Side-chain swaps in a nanobody against a DUF7352 domain-containing protein

The target, a DUF7352 domain-containing protein from Actinomycetes (possibly one domain of it): MSEIYRYEVPVDDQWHRIELRGEVLHVATRSVNKVELWAVHHADRLALVWDFRVYGTGHPLPADVYHVGTALTGPYVRHLMRRAAS

The starting nanobody, numbered sequentially along the chain: QVQLVESGGGLVQAGGSLRLSCAASGNTFSDNLAGWYRQTPGSQRELVATILGITDDYAGNTNYVDSVKGRFTISGDNAKNTVYLQMSSLKPEDTAVYYCNLEVPDEEDGRNYWYWGQGTQVTVSS

In silico complex, binder last:
């Protein structure tokens, strides 16, 4: 069985750990304080643990960080990045 | 060069009140996104409240984390370039370092500028 789950990542300049059991489908924002992501949840798959963090345009990125999606609330541009959880 | 300076922290008994202030220089809270965040040792920083769009004629659009709704109020004074956090009915779990934040998007260069204060300690004793 699979369903679509929603997750939130706050805009706070820090990494946030989320377990996923499927691919990310979309990234959006409905408020300036957080970024939302939707992913497929496959009940029969192992959880993969990711760290997610919101970056602004022009912010330096560390090594081994991968883009998930970009969302906008007016002039506030939110780049959601992920890394394998350590 | 932007600086944010927090003040107003201290030790208070549970049920008490404190008012935090954040004064900005080098940029303005007017029309920008400002907020208060907090952090305890061993935990990540968490959002407390934000305020967007303070002007001379507009008090700003506010948002709060659920755990502080009805107890904390974020507000601003555009003339003083200062954002406040009025904290009431304080609980021991509100004990943290409180940080002020200002986010300024620059439409000309396309960058987002995030500024953080150095923090002020709030300690709520039971």

Nothing was measured at the bench; all structures and effects on binding are a model's predictions.

Round 1. D31Y+P105S changed two binder loops. D31 in CDR1 had only grazed target Y76, while P105 in CDR3 had rested against target P75 and Y76. Predicted affinity fell sharply, and the starting design remained the incumbent, the best so far. The variant could not be placed reliably on the target. Losing the proline's nonpolar contact may have mattered, though the new tyrosine could equally have been responsible.

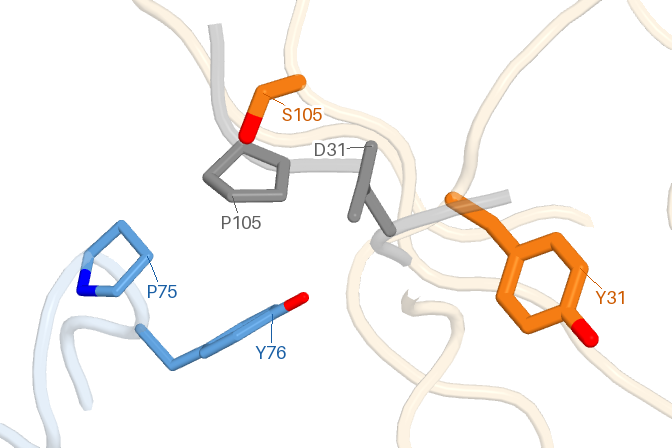
D31Y+P105S laid onto the earlier pose near target P75 and Y76, with old side chains gray, new ones orange and target residues blue. Each close-up shows one of several predicted models, with close polar atoms joined by dashes; the text counts only contacts that most of the models share.

Round 2. D106S+R111G altered CDR3, where D106 had no lasting contact and R111 lay against target G58, hydrogen-bonding to its backbone. The pair was expected to hurt and was dropped. No trustworthy binding arrangement emerged. Glycine has no side chain to donate that bond, which suggested one possible cause.

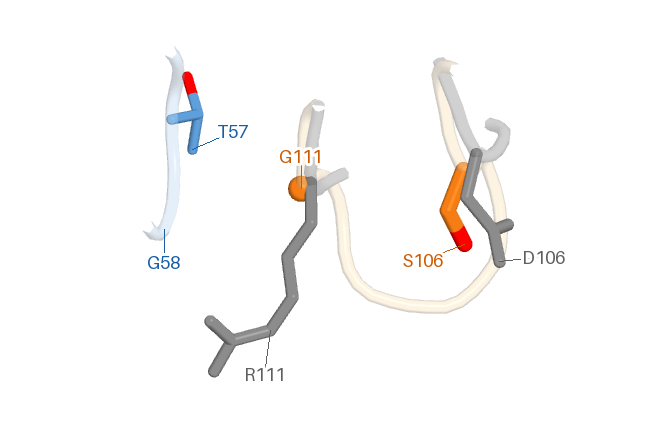
D106S+R111G beside target T57 and G58.

Round 3. D31E+E103G lengthened the peripheral CDR1 acid and replaced a CDR3 glutamate that had touched target Y76 and formed a salt bridge with target R78. A large predicted loss of affinity ruled it out. The variant's position was uncertain, but glycine could have offered R78 no polar side chain and may also have loosened the loop.

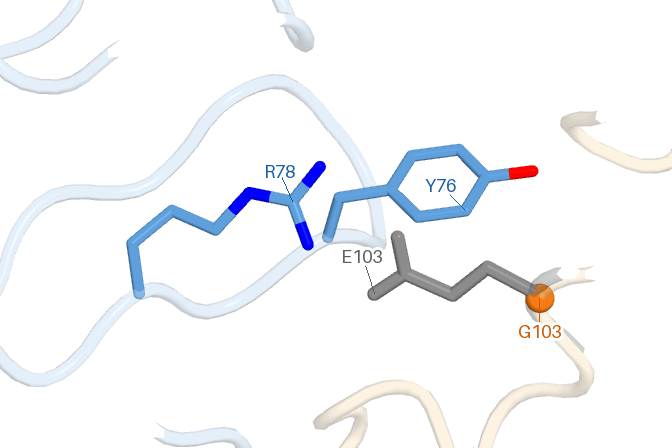
E103G laid onto the earlier pose, with target Y76 and R78.

Round 4. E107M+G110R replaced two CDR3 residues at the rim, which had brushed target P75 and T57, respectively. This combination was expected to hurt badly and was discarded. The model found no convincing placement, and such faint original contacts did not explain the loss. Glycine permits backbone angles that other residues resist, so G110 may have helped shape the loop.

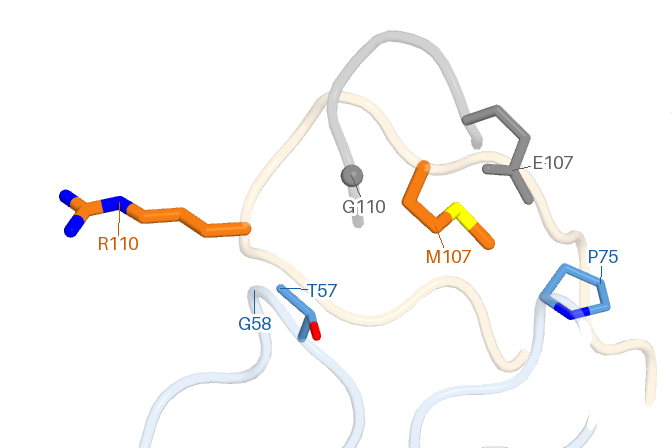
E107M+G110R laid onto the earlier pose near target T57, G58 and P75.

Round 5. L33A+E107K shortened a CDR1 leucine and reversed the charge on the rim residue near target P75. L33 had nestled against target V32 and Y76, bonding to Y76 through its own backbone. Predicted affinity held about level, so the incumbent stayed. A33 kept both Y76 interactions but lost V32, while K107 made no regular contact. Binder L52 now reached V32, perhaps compensating for the smaller side chain.

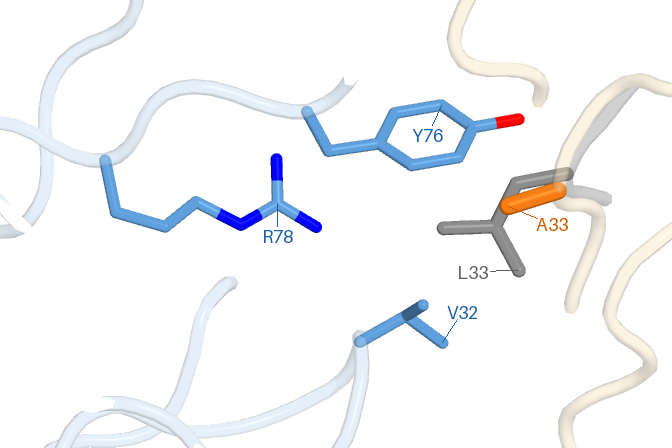
L33A with target V32, Y76 and R78.

Round 6. N32G+L33F removed a binder side chain that had skimmed target Y76 and enlarged the leucine lying on target V32 and Y76. Little changed in predicted affinity, and neither swap was adopted. F33 covered the same two residues without the backbone hydrogen bond, and G32 stayed marginal. With hydrogen bonds both gained and lost elsewhere, the extra nonpolar bulk brought no evident benefit.

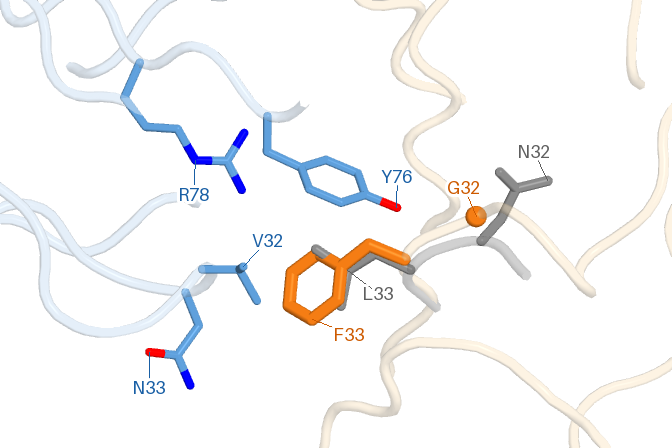
N32G+L33F with target V32, N33, Y76 and R78.

Round 7. P105V+E107R exchanged the CDR3 proline on target P75 and Y76 and the glutamate that just reached P75. Predicted affinity rose, and this variant became the incumbent. V105 preserved the proline's contacts, R107 found no consistent partner, and framework Q44 settled against target Q14. These modest changes hardly explained the gain, which may have come from a freer backbone or the altered charge.

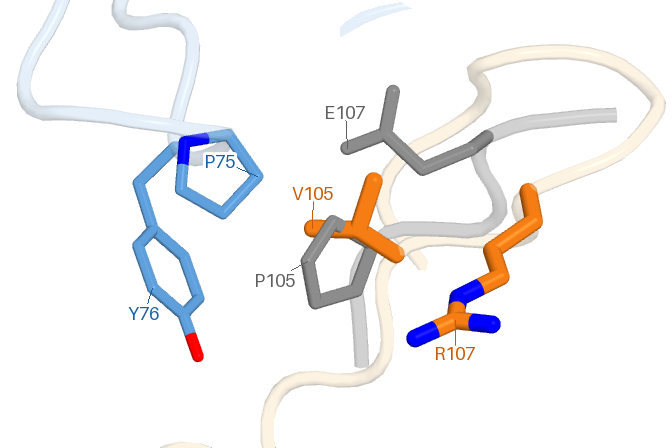
P105V+E107R near target P75 and Y76.

Round 8. L52D+N112E introduced two acids. L52 in CDR2 had leaned on target Y76; N112 in CDR3 had lain against target G56 and hydrogen-bonded to T57 and H59, largely through its backbone. The swaps were expected to help, and both were carried forward. E112 retained the bonds from its own backbone and added a salt bridge to target R78 and a hydrogen bond to the backbone of target V77. D52 had no stable contact in this design. The longer, charged side chain reaching R78 was the likeliest reason, although neither swap was tried alone.

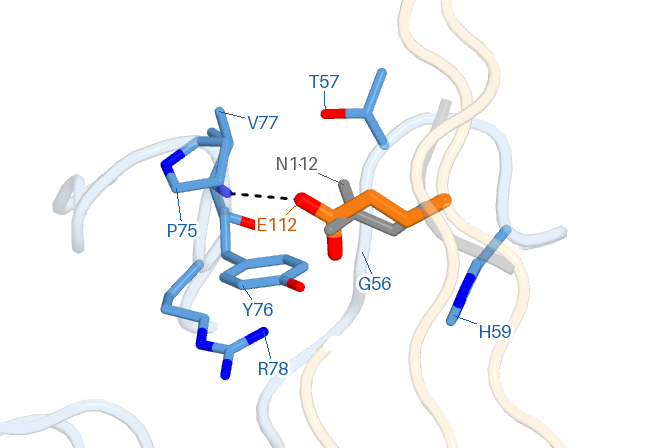
N112E among target G56, T57, H59, V77 and R78.

Round 9. E103Q+V105N neutralized the binder's other salt bridge to target R78 and replaced a valine that by then scarcely met target P75. Predicted affinity climbed, giving a new incumbent. Q103 hydrogen-bonded to R78, and N105 to the backbone of P75. With E112 already supplying a negative charge, a neutral amide may have satisfied R78 without two acids repelling each other. The new bond to P75 could also have contributed.

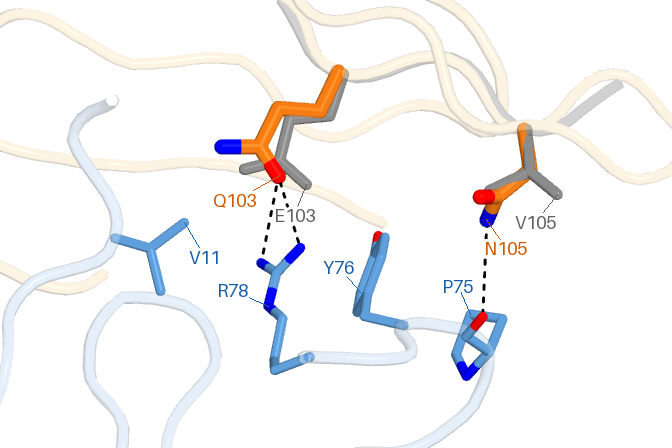
E103Q+V105N with target P75, Y76 and R78.

Round 10. L33V+E112T shortened the binder leucine on target V32 and Y76 and the glutamate paired with target R78. A steep fall in predicted affinity left the incumbent in place. V33 kept its contacts. T112 added hydrogen bonds to target T57 and H59 but lost the salt bridge and the contact with G56, while binder D52 lost a bond it had formed to Y76. The new bonds apparently could not make up for these losses.

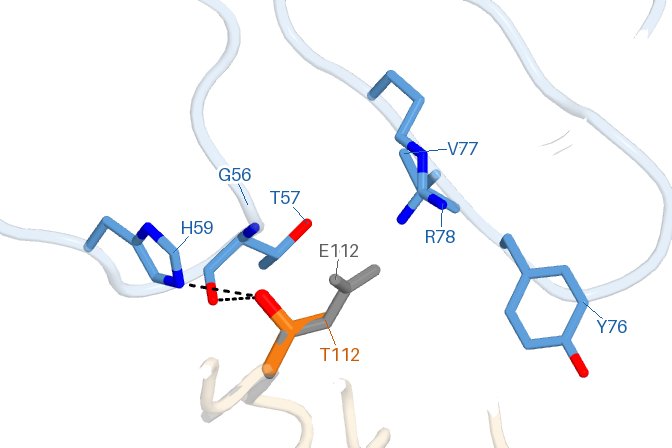
E112T with target G56, T57, H59 and R78.

Round 11. L33H+R111P replaced the binder's leucine against target V32 and Y76 and its arginine bonded to target G58. Both were rejected, as they were expected to hurt severely. No dependable complex was modelled. Histidine may have been too polar for that patch, while proline could not donate the arginine's hydrogen bond and might have distorted CDR3.

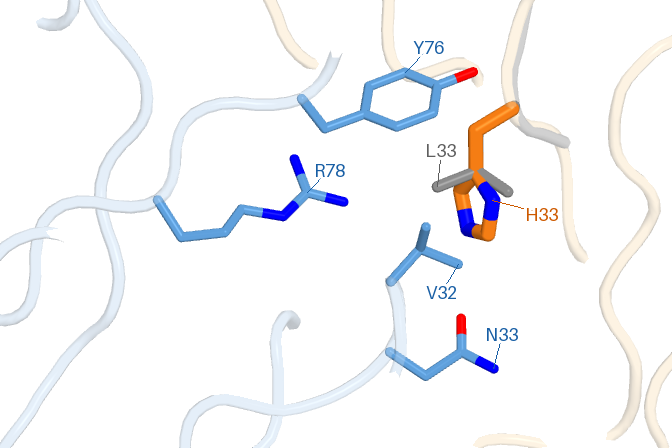
L33H with target V32, N33, Y76 and R78.

Round 12. D52V+R111I made two charged binder residues nonpolar. D52 had been touching and hydrogen-bonding to target Y76, as R111 had to the backbone of target G58. Predicted affinity fell, and the incumbent stood. V52 hardly reached Y76, and I111 lay against G58 without bonding to it. Other binder residues gained contacts with Y76, but losing the two polar links probably outweighed them.

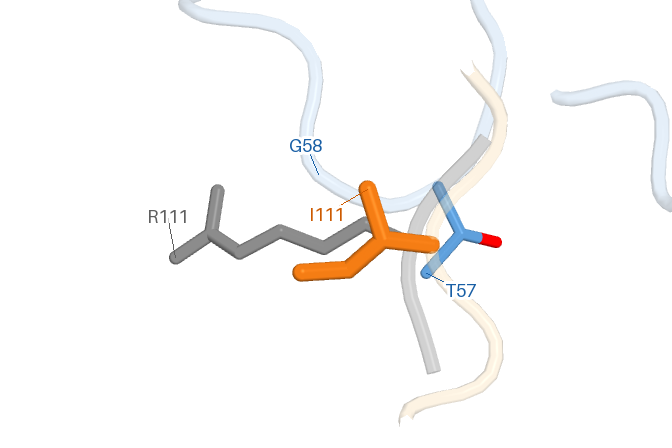
R111I beside target T57 and G58.

Round 13. L33F+Y113H revisited the leucine on target V32 and Y76 and changed a CDR3 tyrosine that had grazed target H59. Predicted affinity dropped heavily, so the pair was set aside. The contacts were essentially unchanged and offered no explanation. F33 had been tolerated in round 6, which cast suspicion on H113, although the surrounding sequence had since changed.

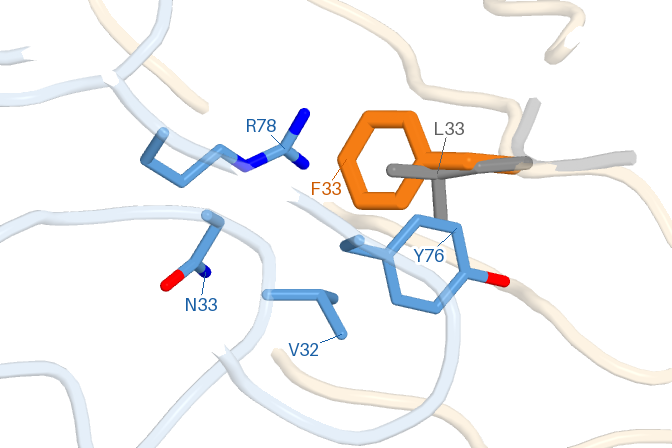
L33F with target V32, N33, Y76 and R78.

Round 14. Q103L+R111H replaced the CDR3 side chains that had hydrogen-bonded to target R78 and G58. The swaps were expected to hurt greatly and went no further. The model could not settle on a placement. Leucine cannot accept a hydrogen bond from R78, and histidine lacks arginine's reach, so both links may have been lost.

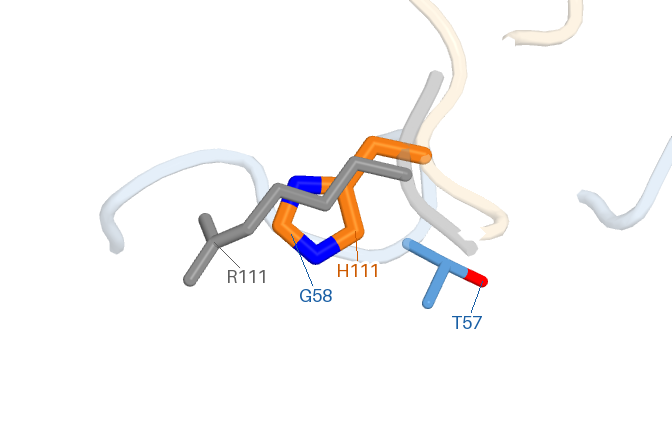
R111H beside target T57 and G58.

Round 15. N32Y+N105F put aromatic rings in place of two binder asparagines, the first skimming target Y76 and the second bonded to the backbone of target P75. Predicted affinity was roughly unchanged, and the incumbent was retained. Both rings made only glancing contact, and binder E112 no longer rested on target G56. Since the P75 bond vanished at little net cost, it seemed dispensable.

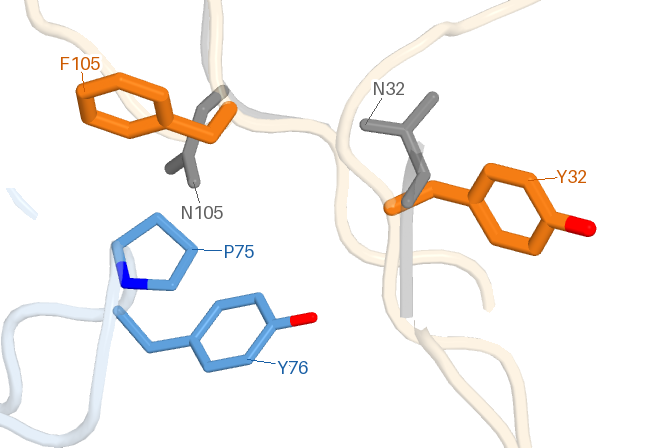
N32Y+N105F near target P75 and Y76.

Round 16. G110H+E112N changed the CDR3 glycine that brushed target T57 and returned the glutamate paired with target R78 to its starting asparagine. Down went predicted affinity, by a wide margin, and the variant was abandoned. Its position on the target was unresolved. With Q103 also neutral, neither position could offer R78 a salt bridge, and replacing the glycine may have added strain.

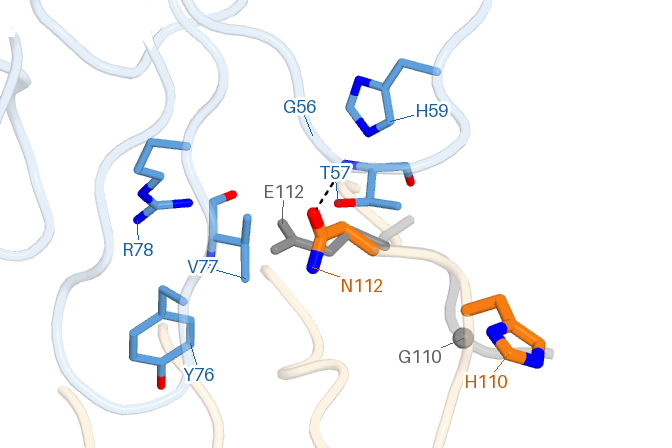
G110H+E112N with target G56, T57, H59 and R78.

Round 17. D52P+G110H replaced the CDR2 aspartate bonded to target Y76 and the CDR3 glycine at the edge of target T57. The pair was expected to hurt substantially and was not kept. P52 lost the hydrogen bond and made only faint contact with Y76, while H110 gained nothing at T57. The missing bond or backbone strain in either loop could have been the cause.

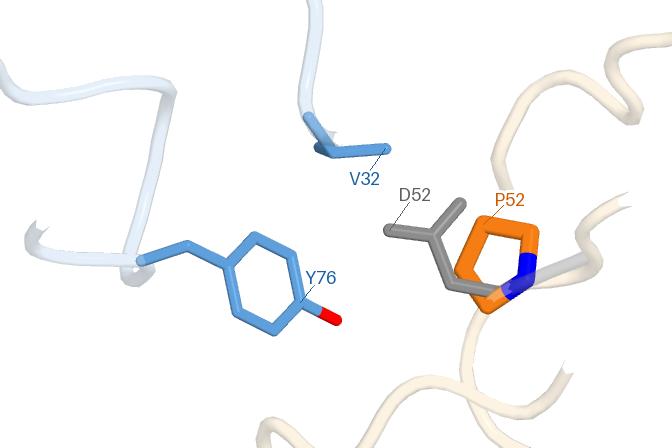
D52P with target V32 and Y76.

The best design came from round 9 and carried L52D+E103Q+P105N+E107R+N112E. Its predicted affinity was far above the start's, with moderate confidence in the modelled interface.

Its sequence: QVQLVESGGGLVQAGGSLRLSCAASGNTFSDNLAGWYRQTPGSQRELVATIDGITDDYAGNTNYVDSVKGRFTISGDNAKNTVYLQMSSLKPEDTAVYYCNLQVNDREDGREYWYWGQGTQVTVSS

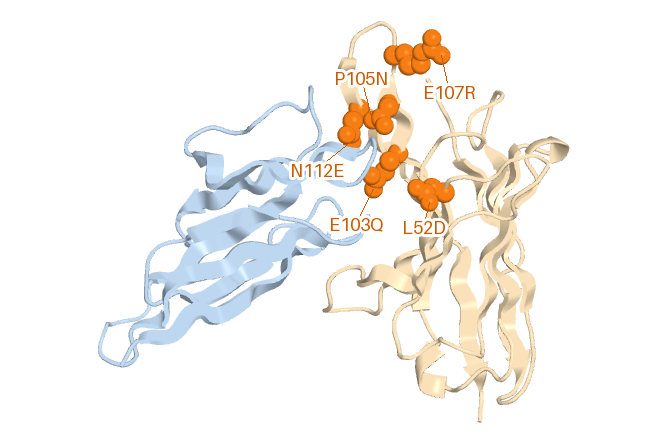
The final complex, with the target pale blue, the binder pale orange and side chains that differ from the start as orange spheres.

For this target, the predictions favored a CDR3 that bonded through its backbone to target T57 and H59 and gave target R78 two partners, a long acid at binder 112 and a neutral amide at 103. They also favored arginine at binder 111 for the backbone of target G58, aspartate at 52 for target Y76, and a nonpolar residue at 33 by target V32 and Y76. Binder 32, 105 and 107 appeared more permissive.

Other contacts were never varied. Binder W114 lay across target V11, D13, V54 to G56 and H59; framework Y37, Q44, R45 and W116 held the target loop from V11 to W15; and L47 touched target N33.

The predictions argued against giving up the acid at binder 112, removing the polar side chain at 103, or replacing D52, G110, R111 and possibly Y113. Because every swap came in a pair, each of these preferences remains an inference.